The binder covers a largely helical face of an IclR-type helix-turn-helix domain-containing protein from Sphingomonas, where aromatic and aliphatic side chains lie among charged ones. The binder is a nanobody (VHH), numbered sequentially along its chain and not by an antibody scheme. All structures here are models, and every gain, loss or tie in binding is computed rather than measured.

Target sequence: MLPKELFAEPGWDLLLELFVADSNGHRLTARDVSDRANIPPTVLSRWLIHLTEIGFIVGDGDGNLDDLLTLSGKALDSIESVMSKANDLREAVS

Starting nanobody: EVQLVESGGGLVQAGGSLRLSCVASGIIDSTDDMAWYRQPPGNERDWVATIIIPGTVYADSVKGRFTVSRDNAKNTLYLQMNSLEPEDTATYYCWDLVAGIWGQGTLVTVSS

Predicted starting complex, target first:
Amino acid sequence: MLPKELFAEPGWDLLLELFVADSNGHRLTARDVSDRANIPPTVLSRWLIHLTEIGFIVGDGDGNLDDLLTLSGKALDSIESVMSKANDLREAVS
Amino acid sequence: EVQLVESGGGLVQAGGSLRLSCVASGIIDSTDDMAWYRQPPGNERDWVATIIIPGTVYADSVKGRFTVSRDNAKNTLYLQMNSLEPEDTATYYCWDLVAGIWGQGTLVTVSS
């Protein structure tokens, strides 16, 4: 098992990859995300299952790495809220 | 060896508060990718909260009453539970999504 520092924040990294792709009119497969974010497939699978359970990802029911991942509206709202707060912190510090 | 240990459970009156701890050790060297679950007596485990840094997402049933925090120096995850209700009675578990490891649980009983 690799140290968590090598994965950074896999849950956030996964969501951010999907968010950025969606903003550019693209959707990614789980395989694309694993490659882009350097997330081992077993860790990614566990996160995808969890995110589906809590309503952040839609349509990840068959486990196919080549199926396209879709962020829910709940996920999009949450990600934008986090990004807005991070930007506010940067402006306050600078 | 046990790598996640929950503690802080007990008996508390409705309206009261408790703080649960989850201490990570071994191959679990951070609390960045953890969730809290609970299992009411005789029922399946229910999701409570998940850390998705830099934030935390909560189940609707606990939002506004429960707060997750962390002490990275102690490699410890906390769940502050306020305004407890009898329906919060459960064994509470922490879960590391990266390692796929569960703690052994700590029992919370809320009496009316």

In the starting model, the nanobody's CDR3 lies against target R46, W47 and H50. Its framework Y37 hydrogen-bonds to target H50 and E53, and CDR2 extends toward target F56 and V82. Both chains have a W47, so the chain is always specified. Each design changes the parent, meaning the best nanobody up to that point, and is compared with it.

## Design 1: D33N and A35S

Both changes are in CDR1, where D33 rests against target W47 and A35 grazes target H50. The pair is computed to be neutral and is not kept. N33 retains the tryptophan contact, adds target P10 and hydrogen-bonds to the backbone of target A8, while S35 remains marginal. The added contacts bring no evident benefit.

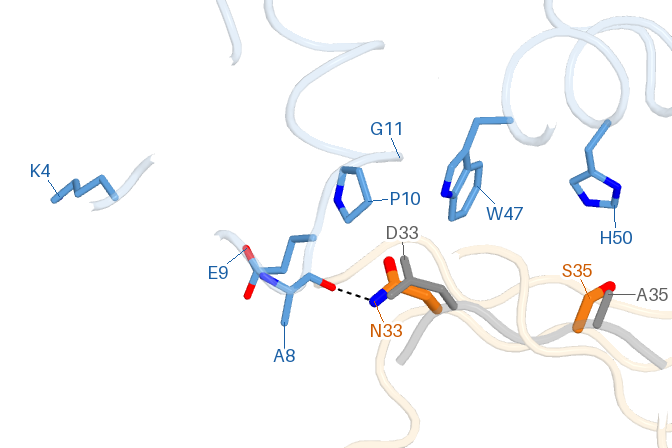
D33N and A35S near target A8, P10, W47 and H50, with old side chains in gray, new ones in orange and target residues in blue. These views use one predicted model apiece and draw its polar contacts as dashes; the text goes by what most predictions agree on, which may be fewer bonds.

## Design 2: S30D

This change puts a negative charge on CDR1 in place of a serine with no lasting target contact. Predicted binding is unchanged, and the parent stays. D30 also fails to engage the target, which probably explains the tolerance.

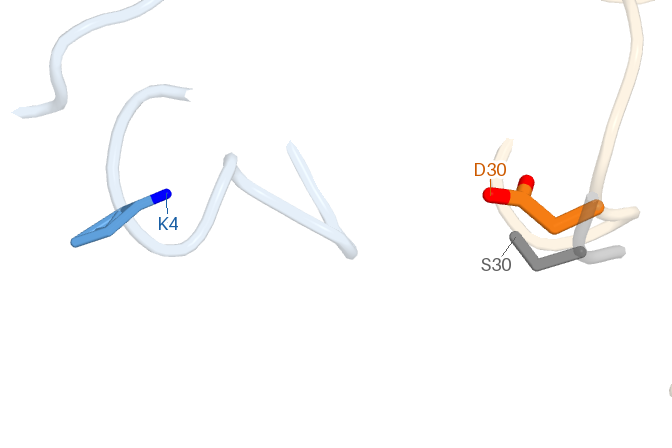
S30D, shown with target K4.

## Design 3: D33S

Serine replaces the CDR1 aspartate that leans on target W47. The change is expected neither to help nor to hurt, and is dropped. S33 gives up the tryptophan and hydrogen-bonds to target E9, plausibly an even trade.

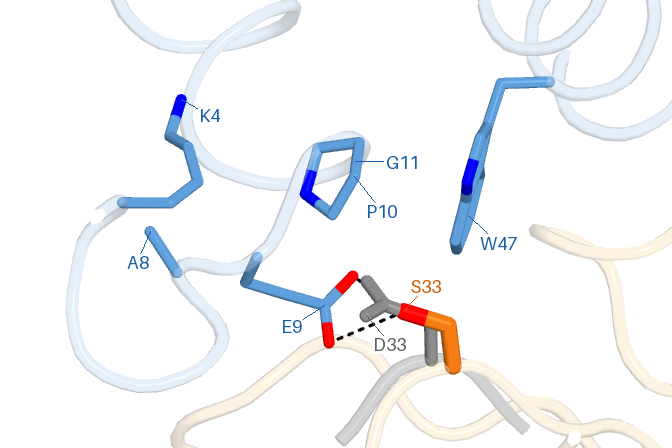
D33S, with target E9, P10 and W47 among the residues drawn.

## Design 4: I28L

I28, a CDR1 residue that does not consistently reach the target, becomes its isomer leucine. The result is a predicted tie, leaving the parent in place. L28 stays out of the interface too, so its different branching seems to matter little.

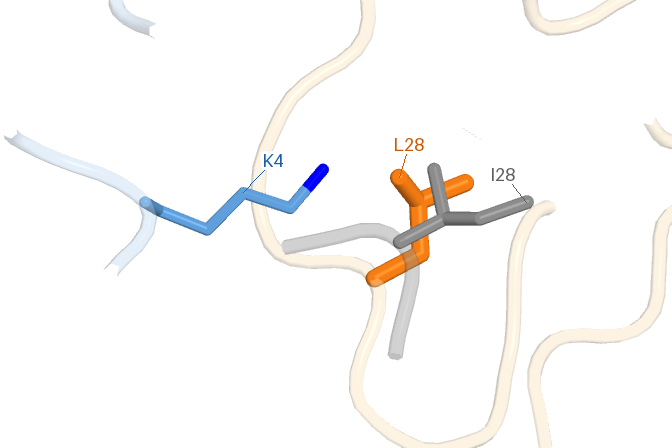
I28L, shown with target K4.

## Design 5: D96L

Leucine replaces a CDR3 aspartate that has no stable contact with the target. This is computed to be unfavorable and is discarded. L96 makes no contact either, but neighboring L97 loses its backbone hydrogen bond to target R46. The aspartate may act indirectly, holding the loop in a shape that presents this backbone to the arginine.

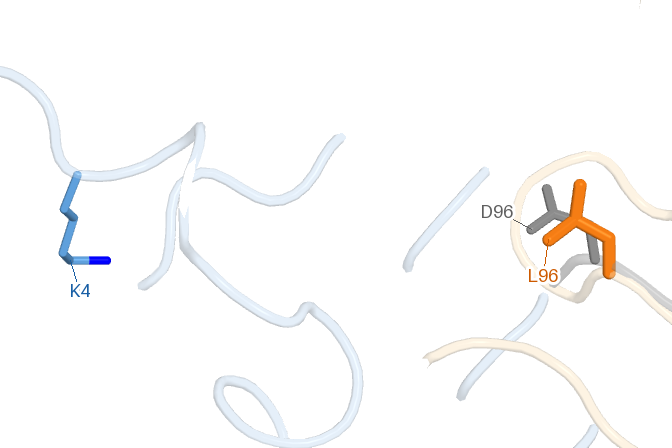
D96L, shown with target K4.

## Design 6: T50N

In CDR2, T50 hydrogen-bonds to target H50 and lies against both that histidine and target W47. Asparagine here gives a predicted loss, so threonine stays. N50 keeps both interactions with the histidine but loses the tryptophan. Threonine's compact shape and methyl group probably suit this partly nonpolar spot better than an amide does.

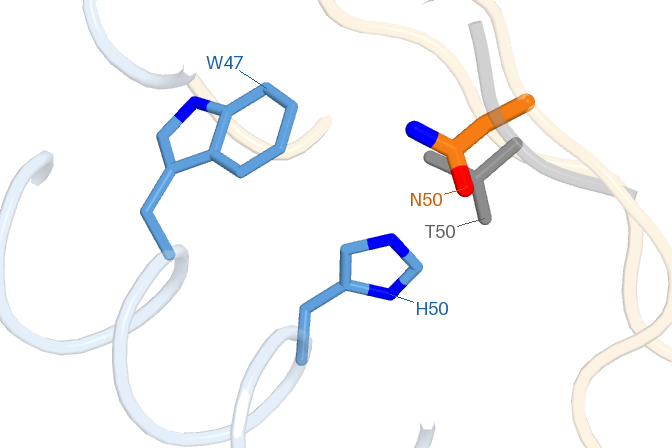
T50N beside target W47 and H50.

## Design 7: I27W

A bulky tryptophan replaces I27, which makes no regular target contact from CDR1. No gain or loss is predicted, and the change is not kept. Even the larger ring finds no lasting partner on the target.

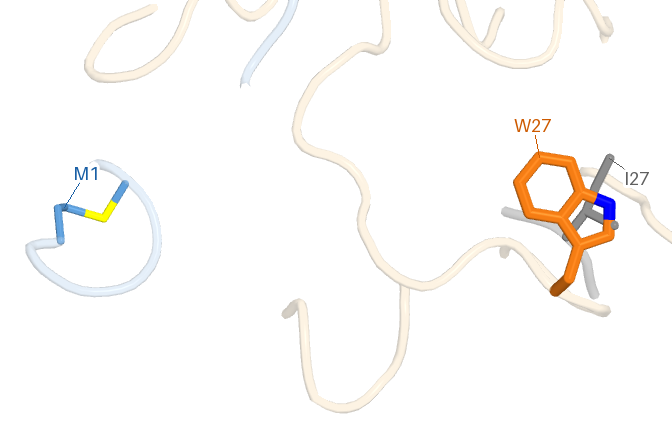
I27W, shown with target M1.

## Design 8: D29H and T50R

D29 in CDR1 has no persistent target contact, whereas T50 in CDR2 sits against target W47 and H50. Together the changes give a large predicted loss and are discarded. The nanobody can no longer be placed reliably, so new contacts cannot be read. A long, charged arginine crowding the threonine's site is the likelier cause, although neither change is tested alone.

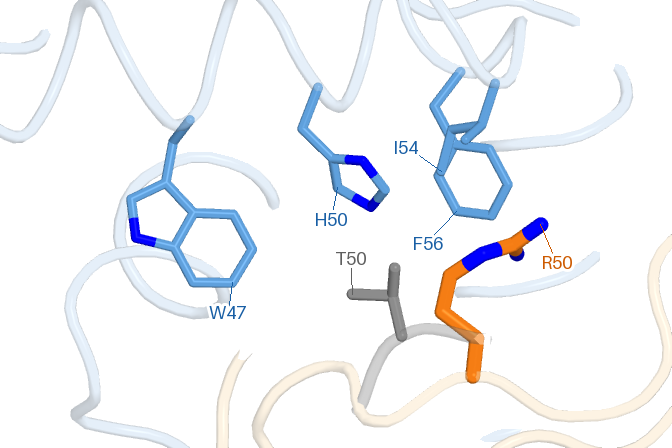
T50R, with target W47, H50, I54 and F56.

## Design 9: D33P and V98N

D33 in CDR1 touches target W47. V98 in CDR3 touches target P10 and V43, and its backbone hydrogen-bonds to target R46. The pair is computed to be neutral, and the parent is retained.

The nanobody settles differently, with P33 against target E9 and W47. N98 keeps the P10 contact and the backbone bond, leaves V43 and adds a hydrogen bond to target W47. Meanwhile binder T50 loses target W47 and binder I52 loses target L15, so gains and losses may cancel.

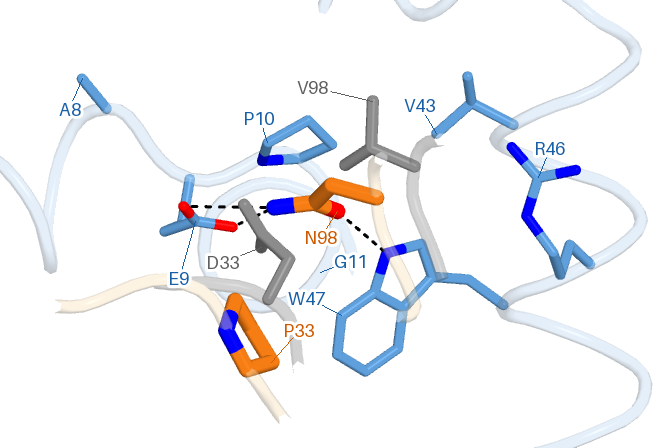
D33P and V98N, with target E9, P10, V43, R46 and W47.

## Design 10: P54V

Valine replaces a CDR2 proline whose only target partner is V82. The change is expected to help, and this design becomes the parent. V54 touches target W12 as well as V82. Binder I53 also reaches W12, and binder D33 hydrogen-bonds to the backbone of target G11, although binder I52 loses target L15. A branched nonpolar side chain, with a backbone freed from the proline ring, probably lets the loop fit this hydrophobic patch more closely.

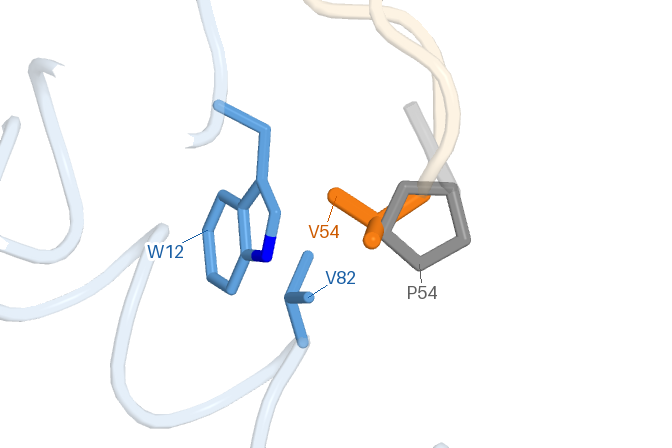
P54V beside target W12 and V82.

## Design 11: G100D

G100 in CDR3 only brushes target R46. Aspartate at this position is computed to be favorable and joins V54 in the new parent. D100 lies against R46 and forms a salt bridge with it, the likely source of the gain.

The nanobody also repositions. Binder W47, T50 and V54 pick up target E53, I54 and L15, respectively. In exchange, binder D33 loses its bond to target G11, T50 leaves target W47, and binder I53 leaves target E9.

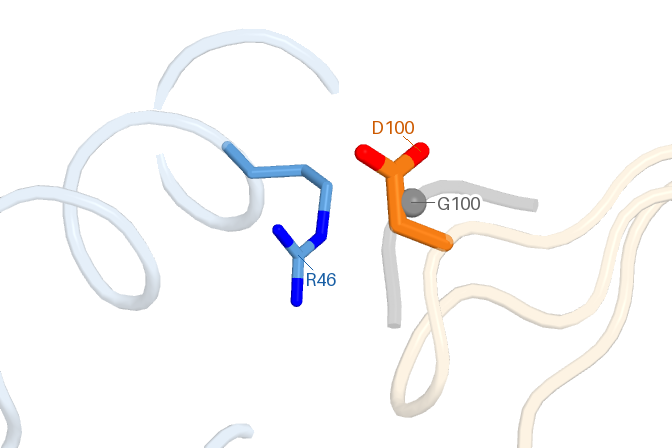
G100D beside target R46.

## Design 12: I27V

In the current parent, I27 of CDR1 touches target M1 and L2. Shortening it to valine leaves predicted binding about the same, and isoleucine is retained. V27 merely skims target K4, suggesting that contact with the target's N-terminus contributes little.

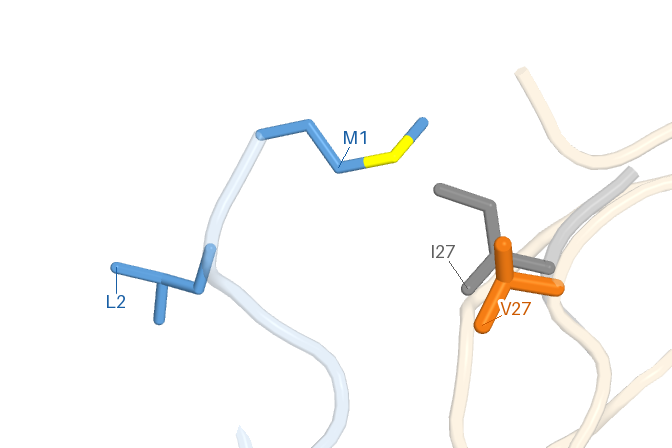
I27V, shown with target M1 and L2.

## Design 13: L97I and V98N

These adjacent CDR3 residues both hydrogen-bond to target R46 through their backbones. L97 also touches target W47 and H50, and V98 touches target F7. The pair brings a predicted gain, and both changes pass into the parent.

The backbone bonds survive. I97 keeps target W47 but leaves H50, while N98 leaves F7 to lie against target W47 and hydrogen-bond to it. Binder V54 loses target L15. An amide suits a tryptophan, whose ring NH can donate a hydrogen bond. However, V98N was also part of the neutral design 9 and neither change is tested alone, so the credit belongs to the pair.

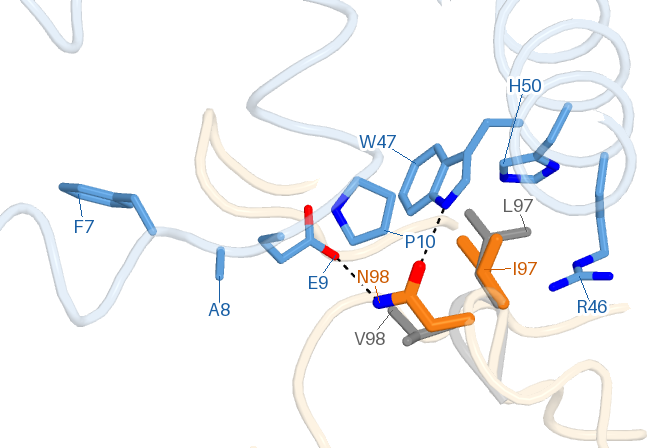
L97I and V98N, with target F7, R46, W47 and H50.

## Design 14: V54Q

V54 in CDR2 now nestles among target W12, F56, S78, I79 and V82. Glutamine in its place is expected to hurt and is not adopted. Q54 holds none of these contacts, and the nanobody moves. Binder W47 loses target E53, and binder N98 gains target P10 but no longer lies against target W47. A longer, polar side chain seems poorly matched to this mostly hydrophobic patch.

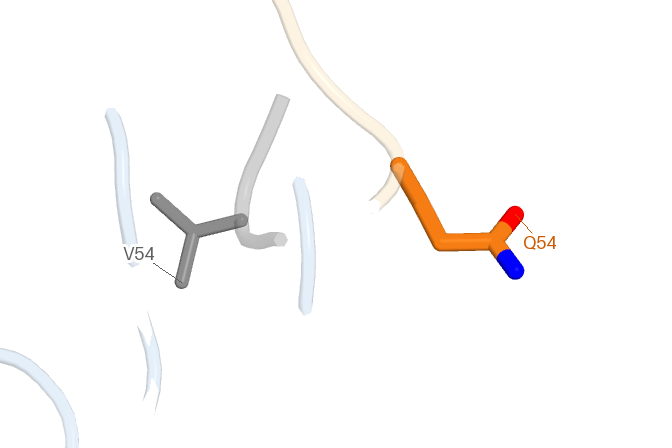
V54Q, with the old binder laid onto the new pose and no target residue near enough to be drawn.

## Design 15: A35E

Glutamate replaces the small CDR1 alanine at the edge of target H50. The change is computed to be strongly unfavorable, and the parent stands. No dependable binding arrangement emerges. Since serine was tolerated here in design 1, the position probably has room for a small side chain but not for a long, charged one.

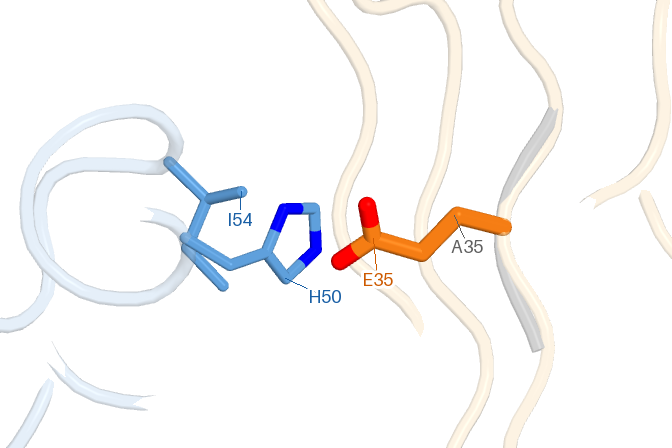
A35E laid onto the earlier design's pose, with target H50 and I54.

## Design 16: V54A and D100N

V54 in CDR2 occupies the patch around target W12 and V82, and D100 in CDR3 forms the salt bridge to target R46. A predicted loss follows, and neither change is kept. A54 still touches W12 and V82 but not target F56, S78 or I79. N100 stays against R46 without the salt bridge, and binder N98 gains target P10. Reduced nonpolar contact and the missing charge could each contribute, and this design cannot separate them.

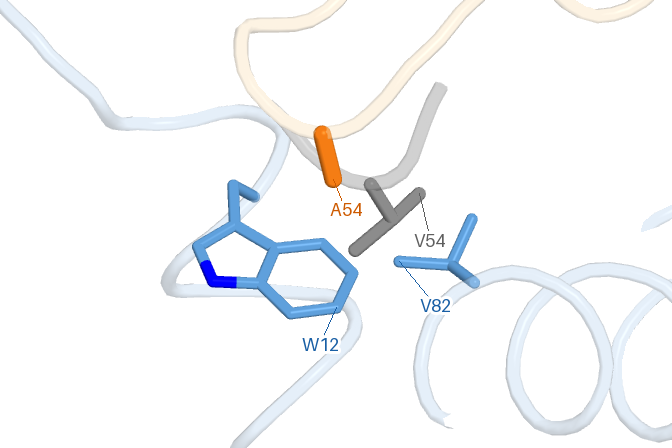
V54A, with the old binder laid onto the new pose, beside target W12 and V82.

## Design 17: I52S and N98D

I52 in CDR2 and N98 in CDR3 both rest against target W47, and N98 also hydrogen-bonds to it and, through the backbone, to target R46. The changes are expected to hurt greatly and are set aside. The model yields no trustworthy placement of the nanobody. Serine may strip nonpolar cover from the tryptophan, and aspartate may bring an unwelcome charge near target E9, but either explanation is conjecture.

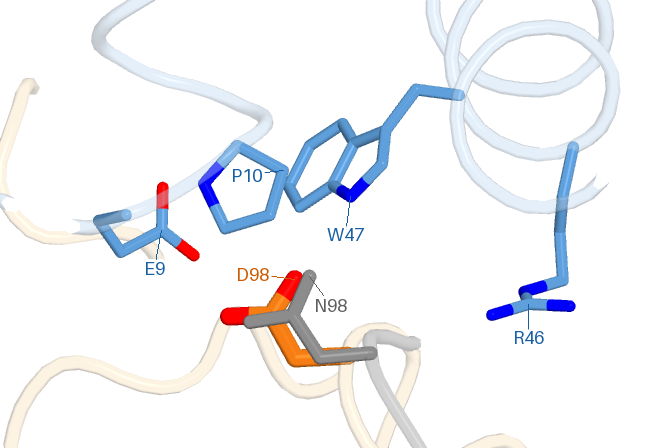
N98D laid onto the earlier design's pose, with target E9, P10, R46 and W47.

## Design 18: N98M and D100S

These changes replace the CDR3 amide that bonds to target W47 and the carboxylate that pairs with target R46. The predicted loss is large, so the parent is unchanged. M98 keeps the backbone bond to R46 but trades the tryptophan for target V43, and S100 hardly reaches R46.

The nanobody sits differently, with binder V54 losing target F56 and S78, binder W47 losing target E53, and binder I52 gaining target W12. Removing both polar side-chain anchors at once probably accounts for the result, in unknown shares.

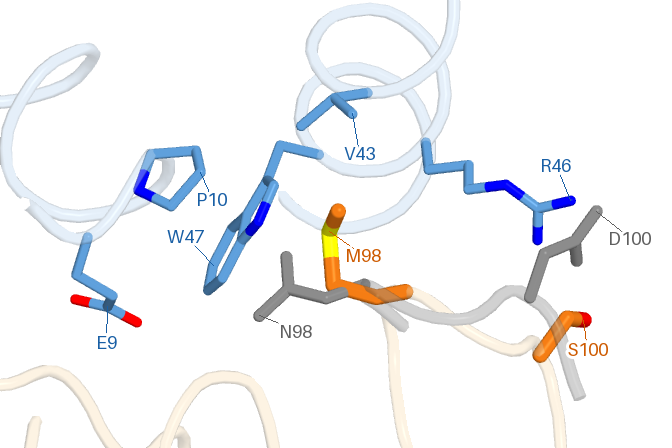
N98M and D100S, with target V43, R46 and W47.

## Design 19: V54P

The original proline returns to CDR2, replacing the valine that touches target W12, F56, S78, I79 and V82. The reversal is computed to be unfavorable, and valine stays. P54 reaches only V82. Binder W47 loses target E53, and binder N98 no longer lies against target W47. New contacts from binder D32, D33 and I52 to target E9, G11 and L15 apparently do not compensate. As in design 10, valine seems to fill the patch better.

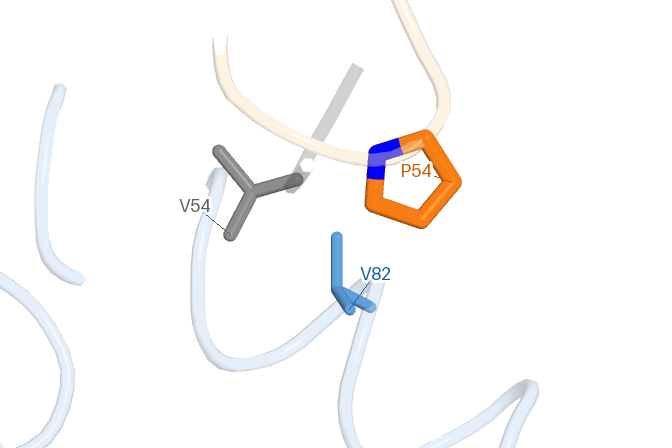
V54P, with the old binder laid onto the new pose, beside target V82.

## The resulting nanobody

Design 13 is the best overall, carrying P54V, L97I, V98N and G100D. Its interface is modelled with confidence, and it shows a large predicted gain over the starting nanobody.

Final sequence: EVQLVESGGGLVQAGGSLRLSCVASGIIDSTDDMAWYRQPPGNERDWVATIIIVGTVYADSVKGRFTVSRDNAKNTLYLQMNSLEPEDTATYYCWDINADIWGQGTLVTVSS

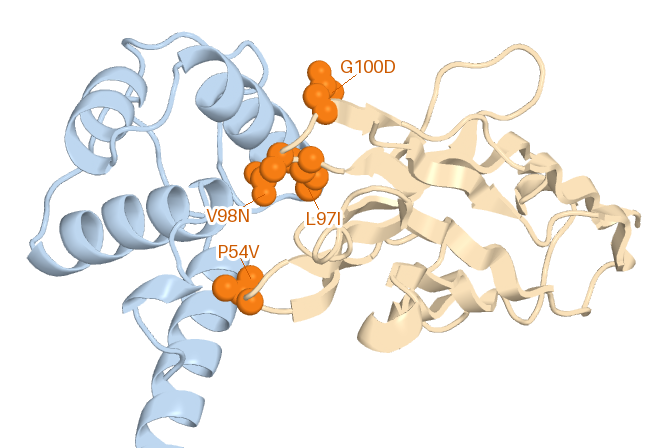
The whole final complex, with the target in pale blue, the binder in pale orange and side chains that differ from the start as orange spheres.

## What this target wants

The predictions favor a binder that holds target R46 and W47 with CDR3 while CDR2 fills the patch formed by target W12, F56, S78, I79 and V82. For that patch they favor a compact, branched nonpolar residue at binder position 54. Valine is preferred to proline and glutamine, and probably to alanine. For R46 they favor aspartate at binder position 100, along with backbone hydrogen bonds from positions 97 and 98, which binder D96 may support indirectly. Against target W47, the favored arrangement has I97 and N98 together, with nonpolar I52 alongside.

Around target H50, the predictions favor threonine at binder position 50 and a small residue at 35. Binder Y37, W47 and W95 also contact this helix, although their importance is untested. Changes at binder positions 27, 28, 30 and 33 make little predicted difference, even when they add a hydrogen bond. The predictions argue against long, charged side chains at binder position 35 and probably 50, against leucine at 96, and against giving up the CDR3 side-chain bonds to target R46 and W47 together.